# Mutating a nanobody against the heme-degrading monooxygenase IsdG

The starting design was a nanobody (VHH) modelled against IsdG, a heme-degrading monooxygenase from Bacillales. No experimental data stand behind the structures or binding outcomes described here; all are predictions.

Target sequence: MVIVQNKTLITKGNGDLLVERFNKVGQIEHAEGFLGLEVLTNMKSKEQDEIVISTRWESKDDFYLWTKSQAFRDAHSGKNKRPDYIIGNEVSFFSVDVVRMPIAQAL

Starting nanobody: QVQLVESGGGLVQAGGSLRLSCAASGFTDGFIFTHWYRQAPGKEREWVAAINSDIGYTHYADSVKGRFTISRDNAKNTVYLQMNSLKPEDTAVYYCNVIELLSPDGAKFYWGQGTQVTVSA

The predicted pose of the binder on its target:
């Protein structure tokens, strides 16, 4: 299981512009091996806003199949210019090596 | 703006080797996925291999697995396709495809001009 994060640095006060663009279901929800997407805001105050688009996948292979799909192309085409409020982005890959879950309460 | 230069194609006898290069320039800040495709005369373009620039993750089509190796030289911004044990069936124009992520939902898609690989029996 892997997590792929796109950490996006945004001009101060404009983070909600990116958050709103992800406030809907897209083509990725139909991708094989897709386990979820979260939009994260770094709550620490500083010179820039930071938004992380975090996706979870059963495997790296599933993510790679997504990147070569027509659905990926459709989701990313037509936005071939970085919005002025985006300073930059960095993609990171994490292996999920340990998962600990809460204990279910007996009734 | 990204510019792609493909090279390394040519004529080789069956069982021989070639190394293709896809040199990219003009990247600014985007994360890069590189794919190799090929197209034989009268056939549809088919996917061959992929590499992720960040973690060196590689993936191959079944028809080339064990014979072809994709790699990246980050210092040169160049992706290589090492093709060993070549067969006449590998004869095609080989295309480099680069995906540059500019935002979480925006990308540019680039194609090279293609390089001819011909494998004689």
């Amino acid at each position: 299981m892997v997590i792929v994060q796109n950490k996006t640095l945004i001009t101060k006060g404009n983070g909600d512009l990116l958050v709103e663009r992800f406030n809907k279901v897209g083509q990725i929800e139909h991708a094989e091996g897709f386990l979820g997407l979260e939009v994260l805001t770094n709550m620490k105050s500083k010179e820039q806003d930071e938004i992380v688009i975090s996706t979870r996948w059963e495997s790296k292979d599933d993510f790679y199949l997504w990147t070569k799909s027509q659905a990926f192309r459709d989701a990313h085409s037509g936005k071939n210019k970085r919005p002025d409020y985006i300073i930059g982005n960095e993609v990171s890959f994490f292996s999920v090596d340990v998962v600990r879950m809460p204990i279910a309460q007996a009734l | 703006q990204v510019q792609l230069v493909e090279s390394g194609g040519g004529l080789v006898q069956a069982g021989g080797s070639l190394r293709l290069s896809c040199a990219a320039s003009g990247f600014t800040d985007g994360f890069i996925f590189t794919h190799w495709y090929r197209q034989a005369p009268g056939k549809e373009r088919e996917w061959v291999a992929a590499i992720n620039s960040d973690i060196g993750y590689t993936h191959y089509a079944d028809s080339v697995k064990g014979r072809f190796t994709i790699s990246r030289d980050n210092a040169k911004n160049t992706v290589y396709l090492q093709m060993n044990s070549l067969k006449p069936e590998d004869t095609a124009v080989y295309y480099c495809n680069v995906i540059e992520l500019l935002s979480p939902d925006g990308a540019k898609f680039y194609w090279g001009q293609g390089t001819q690989v011909t494998v004689s029996a």

Numbering is sequential along each chain, with no antibody scheme applied. The binder's CDR3 reached across the target, setting Pro104 against target Leu18, Phe22 and Ile53, and Phe109 against target Phe72 and His76. CDR2 lay over target Lys60, Tyr64 and Phe93, while CDR1 met target Phe63, Thr67, Val91 and Phe93. Each step mutated the best design so far, called the parent, and was compared with it.

## Step 1: F31L

Binding-wise, the F31L variant was predicted to be improved, and it became the parent. In CDR1, Phe31 had rested on target Val91 and Phe93. The smaller leucine kept no consistent contact, and binder His59 also left target Tyr64. These losses do not explain the gain.

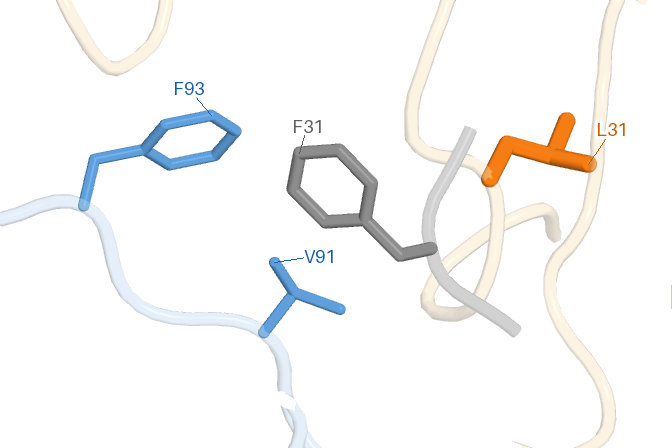
F31L, with the old side chain in gray, the new one in orange, and target Val91 and Phe93 in blue. Only one of the repeated predictions is pictured each time, with dashes for its possible hydrogen bonds; some don't hold up in repeat predictions, and the text doesn't count them.

## Step 2: S103N and K108M

The S103N and K108M changes together helped predicted binding, and both were kept. In CDR3, Ser103 had only grazed the target, whereas the longer asparagine settled against target Ile86. Met108 preserved the lysine's contact with target Asn80 without its positive charge, which may suit a loop bearing target Lys81 and Arg82. Binder Asp29 also gained a backbone hydrogen bond to target Val91. Neither mutation can be credited alone.

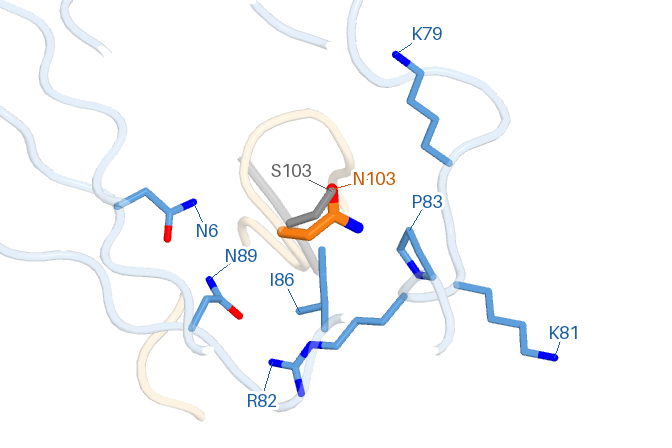
S103N among target residues including Arg82, Pro83, Ile86 and Asn89.

## Step 3: D105E

Adding D105E to the binder was expected to make binding weaker, so the parent stayed. Asp105 in CDR3 had formed salt bridges with target Arg21 and Lys79 and touched target Phe22. Glutamate held on to Arg21 only. Since the charge was the same, the extra methylene probably placed the carboxylate less well in this pose.

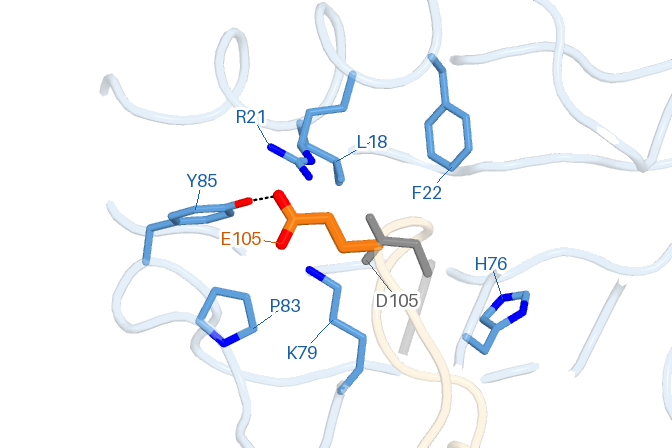
D105E beside target residues including Arg21, Phe22 and Lys79.

## Step 4: F109E

In predicted binding, the F109E variant was severely impaired, and it was dropped. The CDR3 ring of Phe109 had lain against target Phe72 and Arg73; with glutamate, the binder could not be placed reliably. An acid might seem a natural partner for arginine, but losing the aromatic packing apparently mattered more.

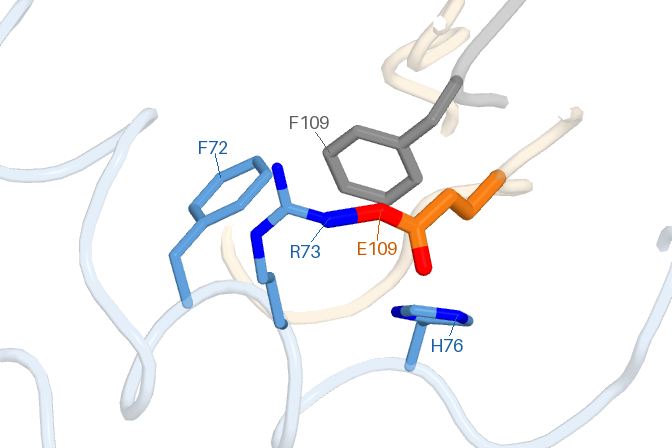
F109E with target Phe72, Arg73 and His76.

## Step 5: G106S and F109E

The G106S and F109E changes greatly hurt computed binding, and neither was kept. In CDR3, Gly106 had only skimmed target His76 and Lys79, while Phe109 supplied the packing just described. Again no dependable pose emerged. F109E alone had been enough for that, so this step said little about the serine.

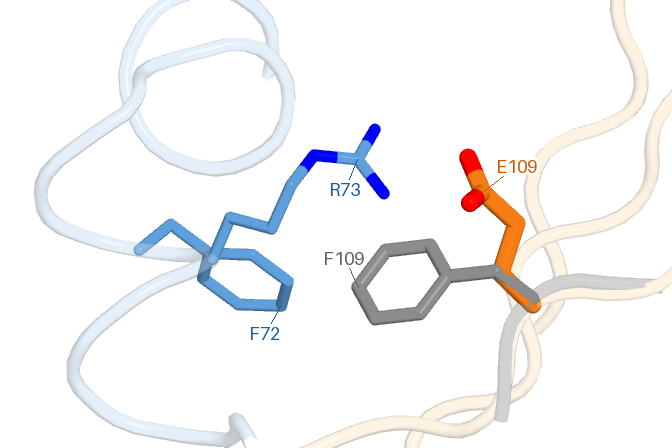
F109E near target Phe72 and Arg73, with the variant laid onto the earlier design's pose.

## Step 6: Y57L, D105E and G106S

Adding Y57L, D105E and G106S was predicted to make binding tighter, and the triple mutant became the parent. In CDR2, Leu57 kept the tyrosine's contact with target Tyr64 but gave up target Lys60 and a hydrogen bond to target Asp61. In CDR3, Glu105 lacked the aspartate's salt bridges and lay against target Phe22 and Ile28, near the like charge of target Glu29. Both Glu105 and Ser106 made backbone hydrogen bonds to target His76.

Elsewhere, binder Gly30 paired its backbone with target Asn89, and binder His59 hydrogen-bonded to target Asp61. D105E had been unfavorable alone, so its companions may have allowed a different seating of the loops, although their separate contributions are unknown.

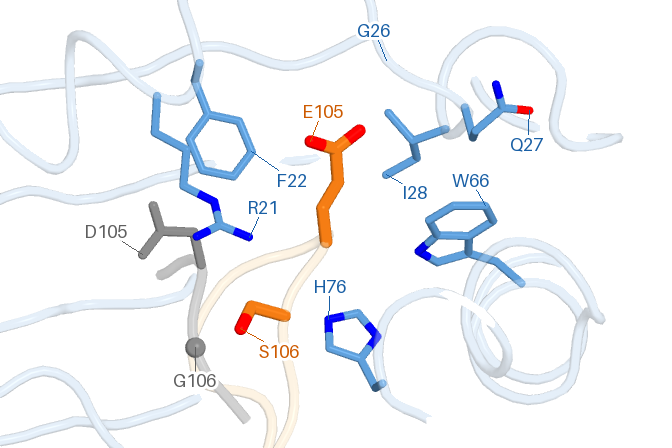
D105E and G106S near target Arg21, Phe22, Ile28 and His76, with the old binder laid onto the new pose.

## Step 7: I32Y

Binding-wise, the I32Y variant was modelled as badly impaired, and it was discarded. Ile32 in CDR1 had nestled against target Phe63, Val91 and Phe93. Tyrosine found no lasting contact, and binder Asp29 lost its backbone bond to target Val91. The larger, hydroxyl-bearing ring probably did not fit this hydrophobic patch.

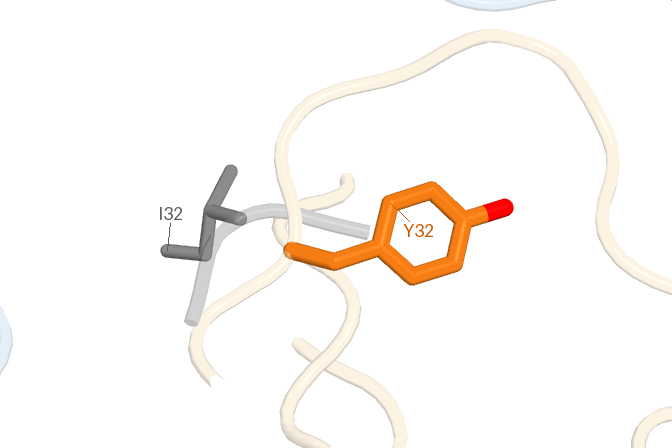
I32Y, with the old binder laid onto the new pose and no target residue close enough to be drawn.

## Step 8: D29F

The D29F change sharply hurt predicted binding and was not retained. Asp29 in CDR1 had touched target Glu90 and paired its backbone with target Val91. Phenylalanine instead lay against target Arg82 and the stretch from Ile86 to Asn89, while binder Ile32 lost its hydrophobic patch. The ring seems to have found new packing at the cost of displacing its loop.

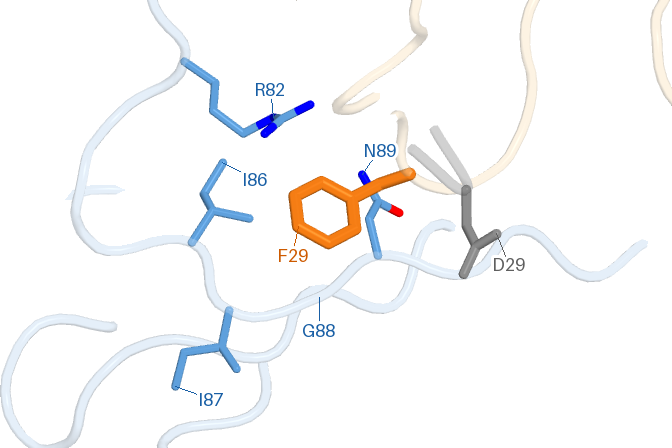
D29F with target Arg82 and Ile86 through Asn89, with the old binder laid onto the new pose.

## Step 9: I55S

Adding I55S was expected to make binding much weaker, and the parent stood. Ile55 in CDR2 had leaned on target Phe93 and made a backbone hydrogen bond to target Lys60. Serine merely brushed target Lys60 and Tyr64, and binder Asp29 came away from target Glu90 and Val91. Nonpolar bulk here may therefore help to seat CDR1 as well.

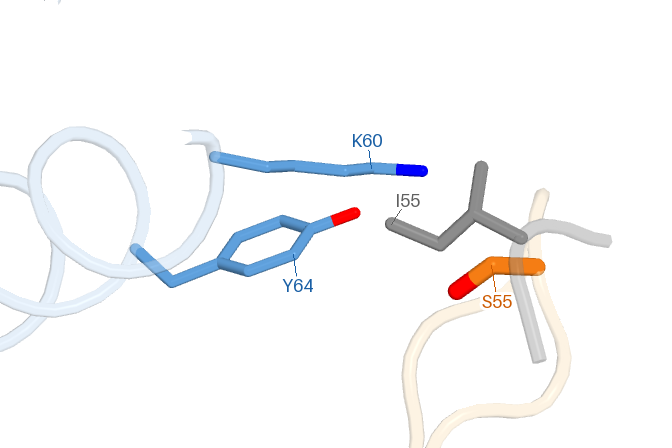
I55S near target Lys60 and Tyr64, with the old binder laid onto the new pose.

## Step 10: Y110F

In computed binding, the Y110F variant was impaired, so tyrosine stayed. This CDR3 residue was marginal to the interface in both forms, near target Arg82 before and target Asn80 after. Backbone hydrogen bonds from binder Gly30 to target Asn89 and from binder Leu101 to target Asn6 disappeared. The hydroxyl's role may be indirect, as its own contacts do not explain the result.

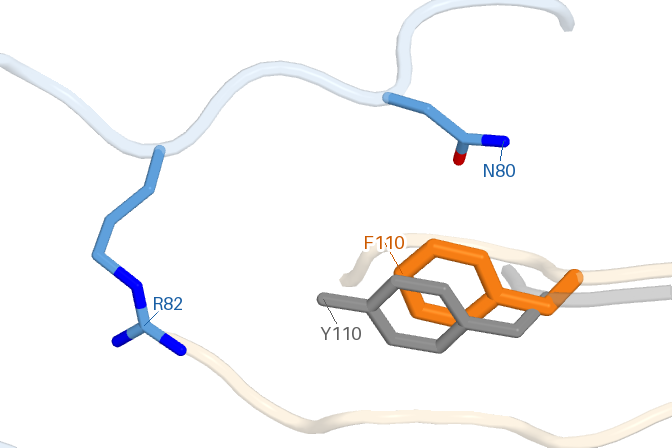
Y110F with target Asn80 and Arg82.

## Step 11: E100V, E105Q and F109Y

The E100V, E105Q and F109Y changes hurt predicted binding severely, left no reliable pose, and were dropped. All lay in CDR3. Valine removed the acid that had formed a salt bridge with target Arg82, glutamine neutralized the charge near target Glu29, and tyrosine added a hydroxyl to the ring that had met target Phe72 and His76. The lost salt bridge and the added hydroxyl are both plausible causes, but neither was isolated.

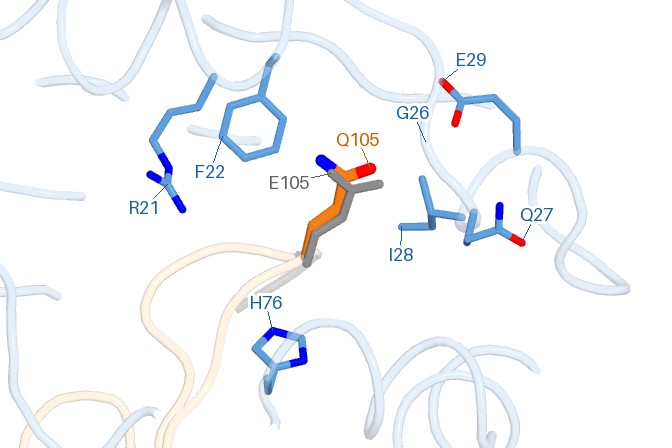
E105Q among target residues including Phe22, Ile28, Glu29 and His76.

## Step 12: G56D, L101I and N103S

Adding G56D, L101I and N103S was computed to make binding far weaker, and none was carried forward. Binder position 56 still scarcely reached target Lys60, and position 103 still met target Phe22. Leu101 in CDR3 had contacted target Asn6, Phe63, Phe72 and Val91; isoleucine lay against target Thr67 and Phe72 and lost the backbone bond to Asn6. Branching nearer the backbone may fit poorly here, though the other mutations could have contributed.

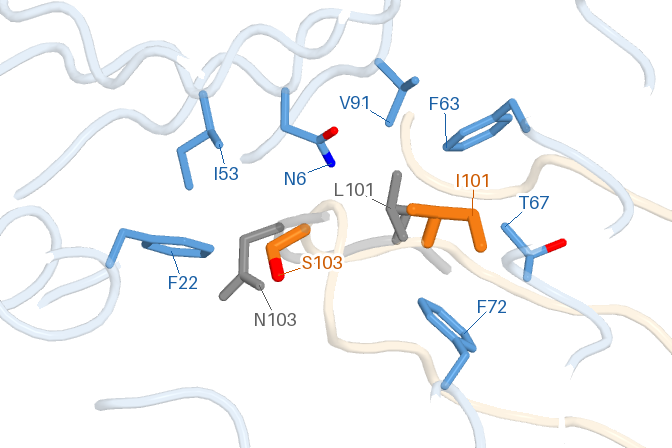
L101I and N103S among target residues including Asn6, Phe22, Phe63, Thr67 and Phe72.

## Step 13: D29T and N103M

Binding-wise, the variant with D29T and N103M was predicted to be greatly impaired, and it was set aside. Thr29 kept the backbone pairing with target Val91, and Met103 reached beyond target Phe22 to Leu18, Arg21 and Pro83. However, binder Gly30 lost its bond to target Asn89, and binder Leu101 lost its packing against target Asn6 and Phe63. Whichever mutation was responsible, the new contacts apparently did not repay those losses.

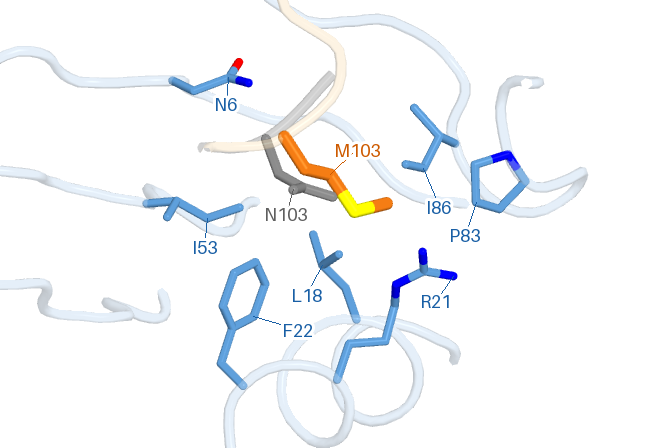
N103M among target residues including Leu18, Arg21, Phe22 and Pro83.

## Step 14: L101Q

The L101Q change strongly hurt modelled binding, so leucine remained. Glutamine hydrogen-bonded to target Asn6 and Thr67 and still touched target Phe63, but it gave up the leucine's packing against target Phe72 and Val91. Binder Ala107 and Phe109 also lost contact with target His76. The new bonds probably could not offset the cost of taking an amide out of water into a largely nonpolar site.

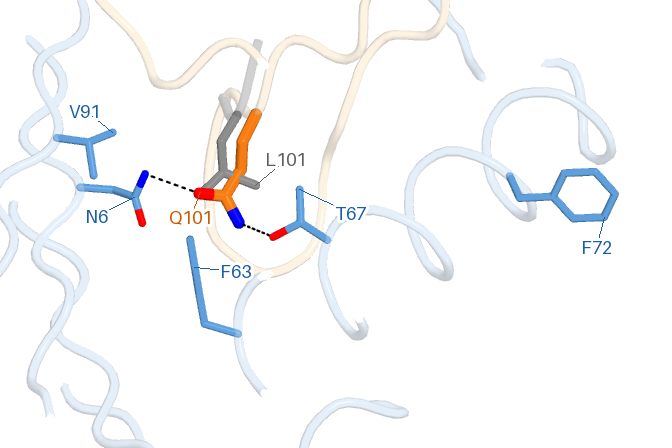
L101Q with target Asn6, Phe63, Thr67, Phe72 and Val91.

## Step 15: P104H

Adding P104H was expected to make binding much weaker, and the parent was retained. Pro104 in CDR3 had sat among target Phe22, Leu37, Ile53 and Thr55, with a backbone hydrogen bond to target Trp66. The histidine variant had no trustworthy placement. A larger, polar ring may not fit this pocket, and the loop would also lose proline's restraint on its backbone.

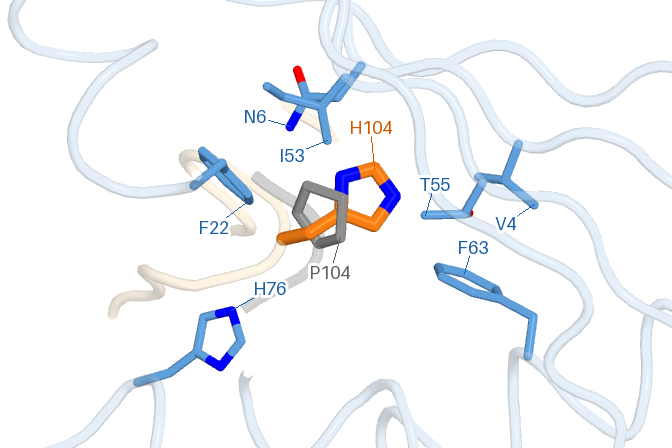
P104H among target residues including Phe22, Ile53, Thr55 and Phe63.

## Step 16: G56E, E100W and S106A

In predicted binding, the variant with G56E, E100W and S106A was heavily impaired, and it was discarded. In the parent, Gly56 had skirted target Lys60, Glu100 had paired with target Arg82, and Ser106 had made a backbone bond to target His76. The variant gave no convincing pose. As in step 11, the acid at position 100 was gone, which suggests a role for it without proving one.

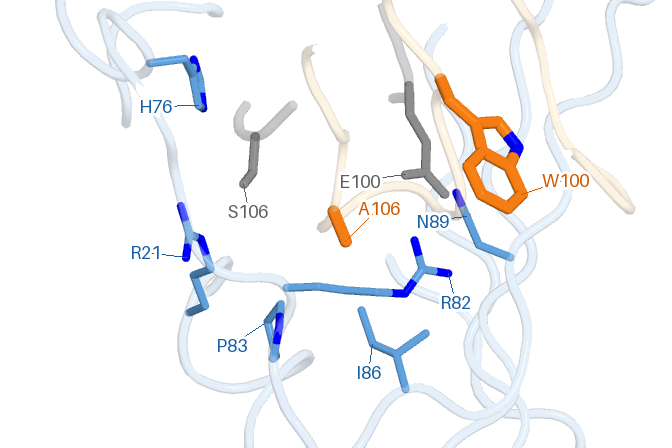
S106A and E100W near target Arg21, His76 and Arg82, with the variant laid onto the earlier design's pose.

## The final design

The best design was the one from step 6, carrying F31L, Y57L, S103N, D105E, G106S and K108M. It was predicted to bind far better than the start, and its interface was modelled with confidence.

Final nanobody: QVQLVESGGGLVQAGGSLRLSCAASGFTDGLIFTHWYRQAPGKEREWVAAINSDIGLTHYADSVKGRFTISRDNAKNTVYLQMNSLKPEDTAVYYCNVIELLNPESAMFYWGQGTQVTVSA

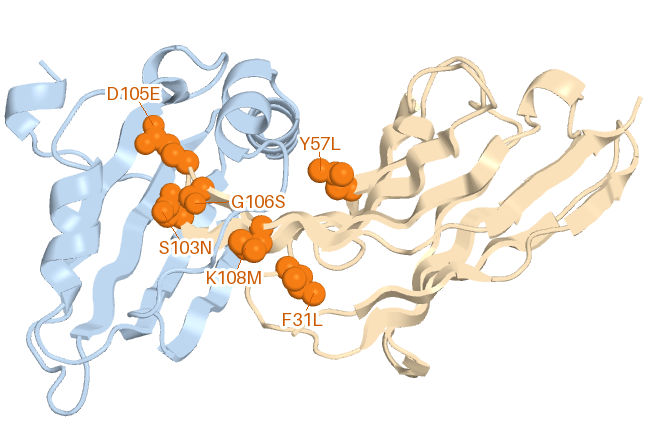
The whole final complex, with the target in pale blue, the binder in pale orange, and side chains that differ from the start as orange spheres.

## What IsdG wants from a binder

The predictions favored a CDR3 with well-fitted nonpolar side chains: leucine at 101 against target Phe63, Phe72 and Val91, proline at 104 against target Phe22 and Ile53, and phenylalanine at 109 against target Phe72 and His76. Isoleucines at binder positions 32 and 55 covered the patch around target Phe93, while binder Asp29 and Gly30 paired their backbones with the target strand at Val91 and Asn89. Tyrosine was preferred to phenylalanine at 110 and, less certainly, an acid at 100 facing target Arg82.

The predictions disfavored polar or charged replacements at the nonpolar positions, and aromatic bulk at 29 or 32. Glu105 was favored only in company with Leu57 and Ser106. Extra contacts at one position were generally a poor trade when they came with the loss of CDR1's strand pairing or of the packing around binder Leu101.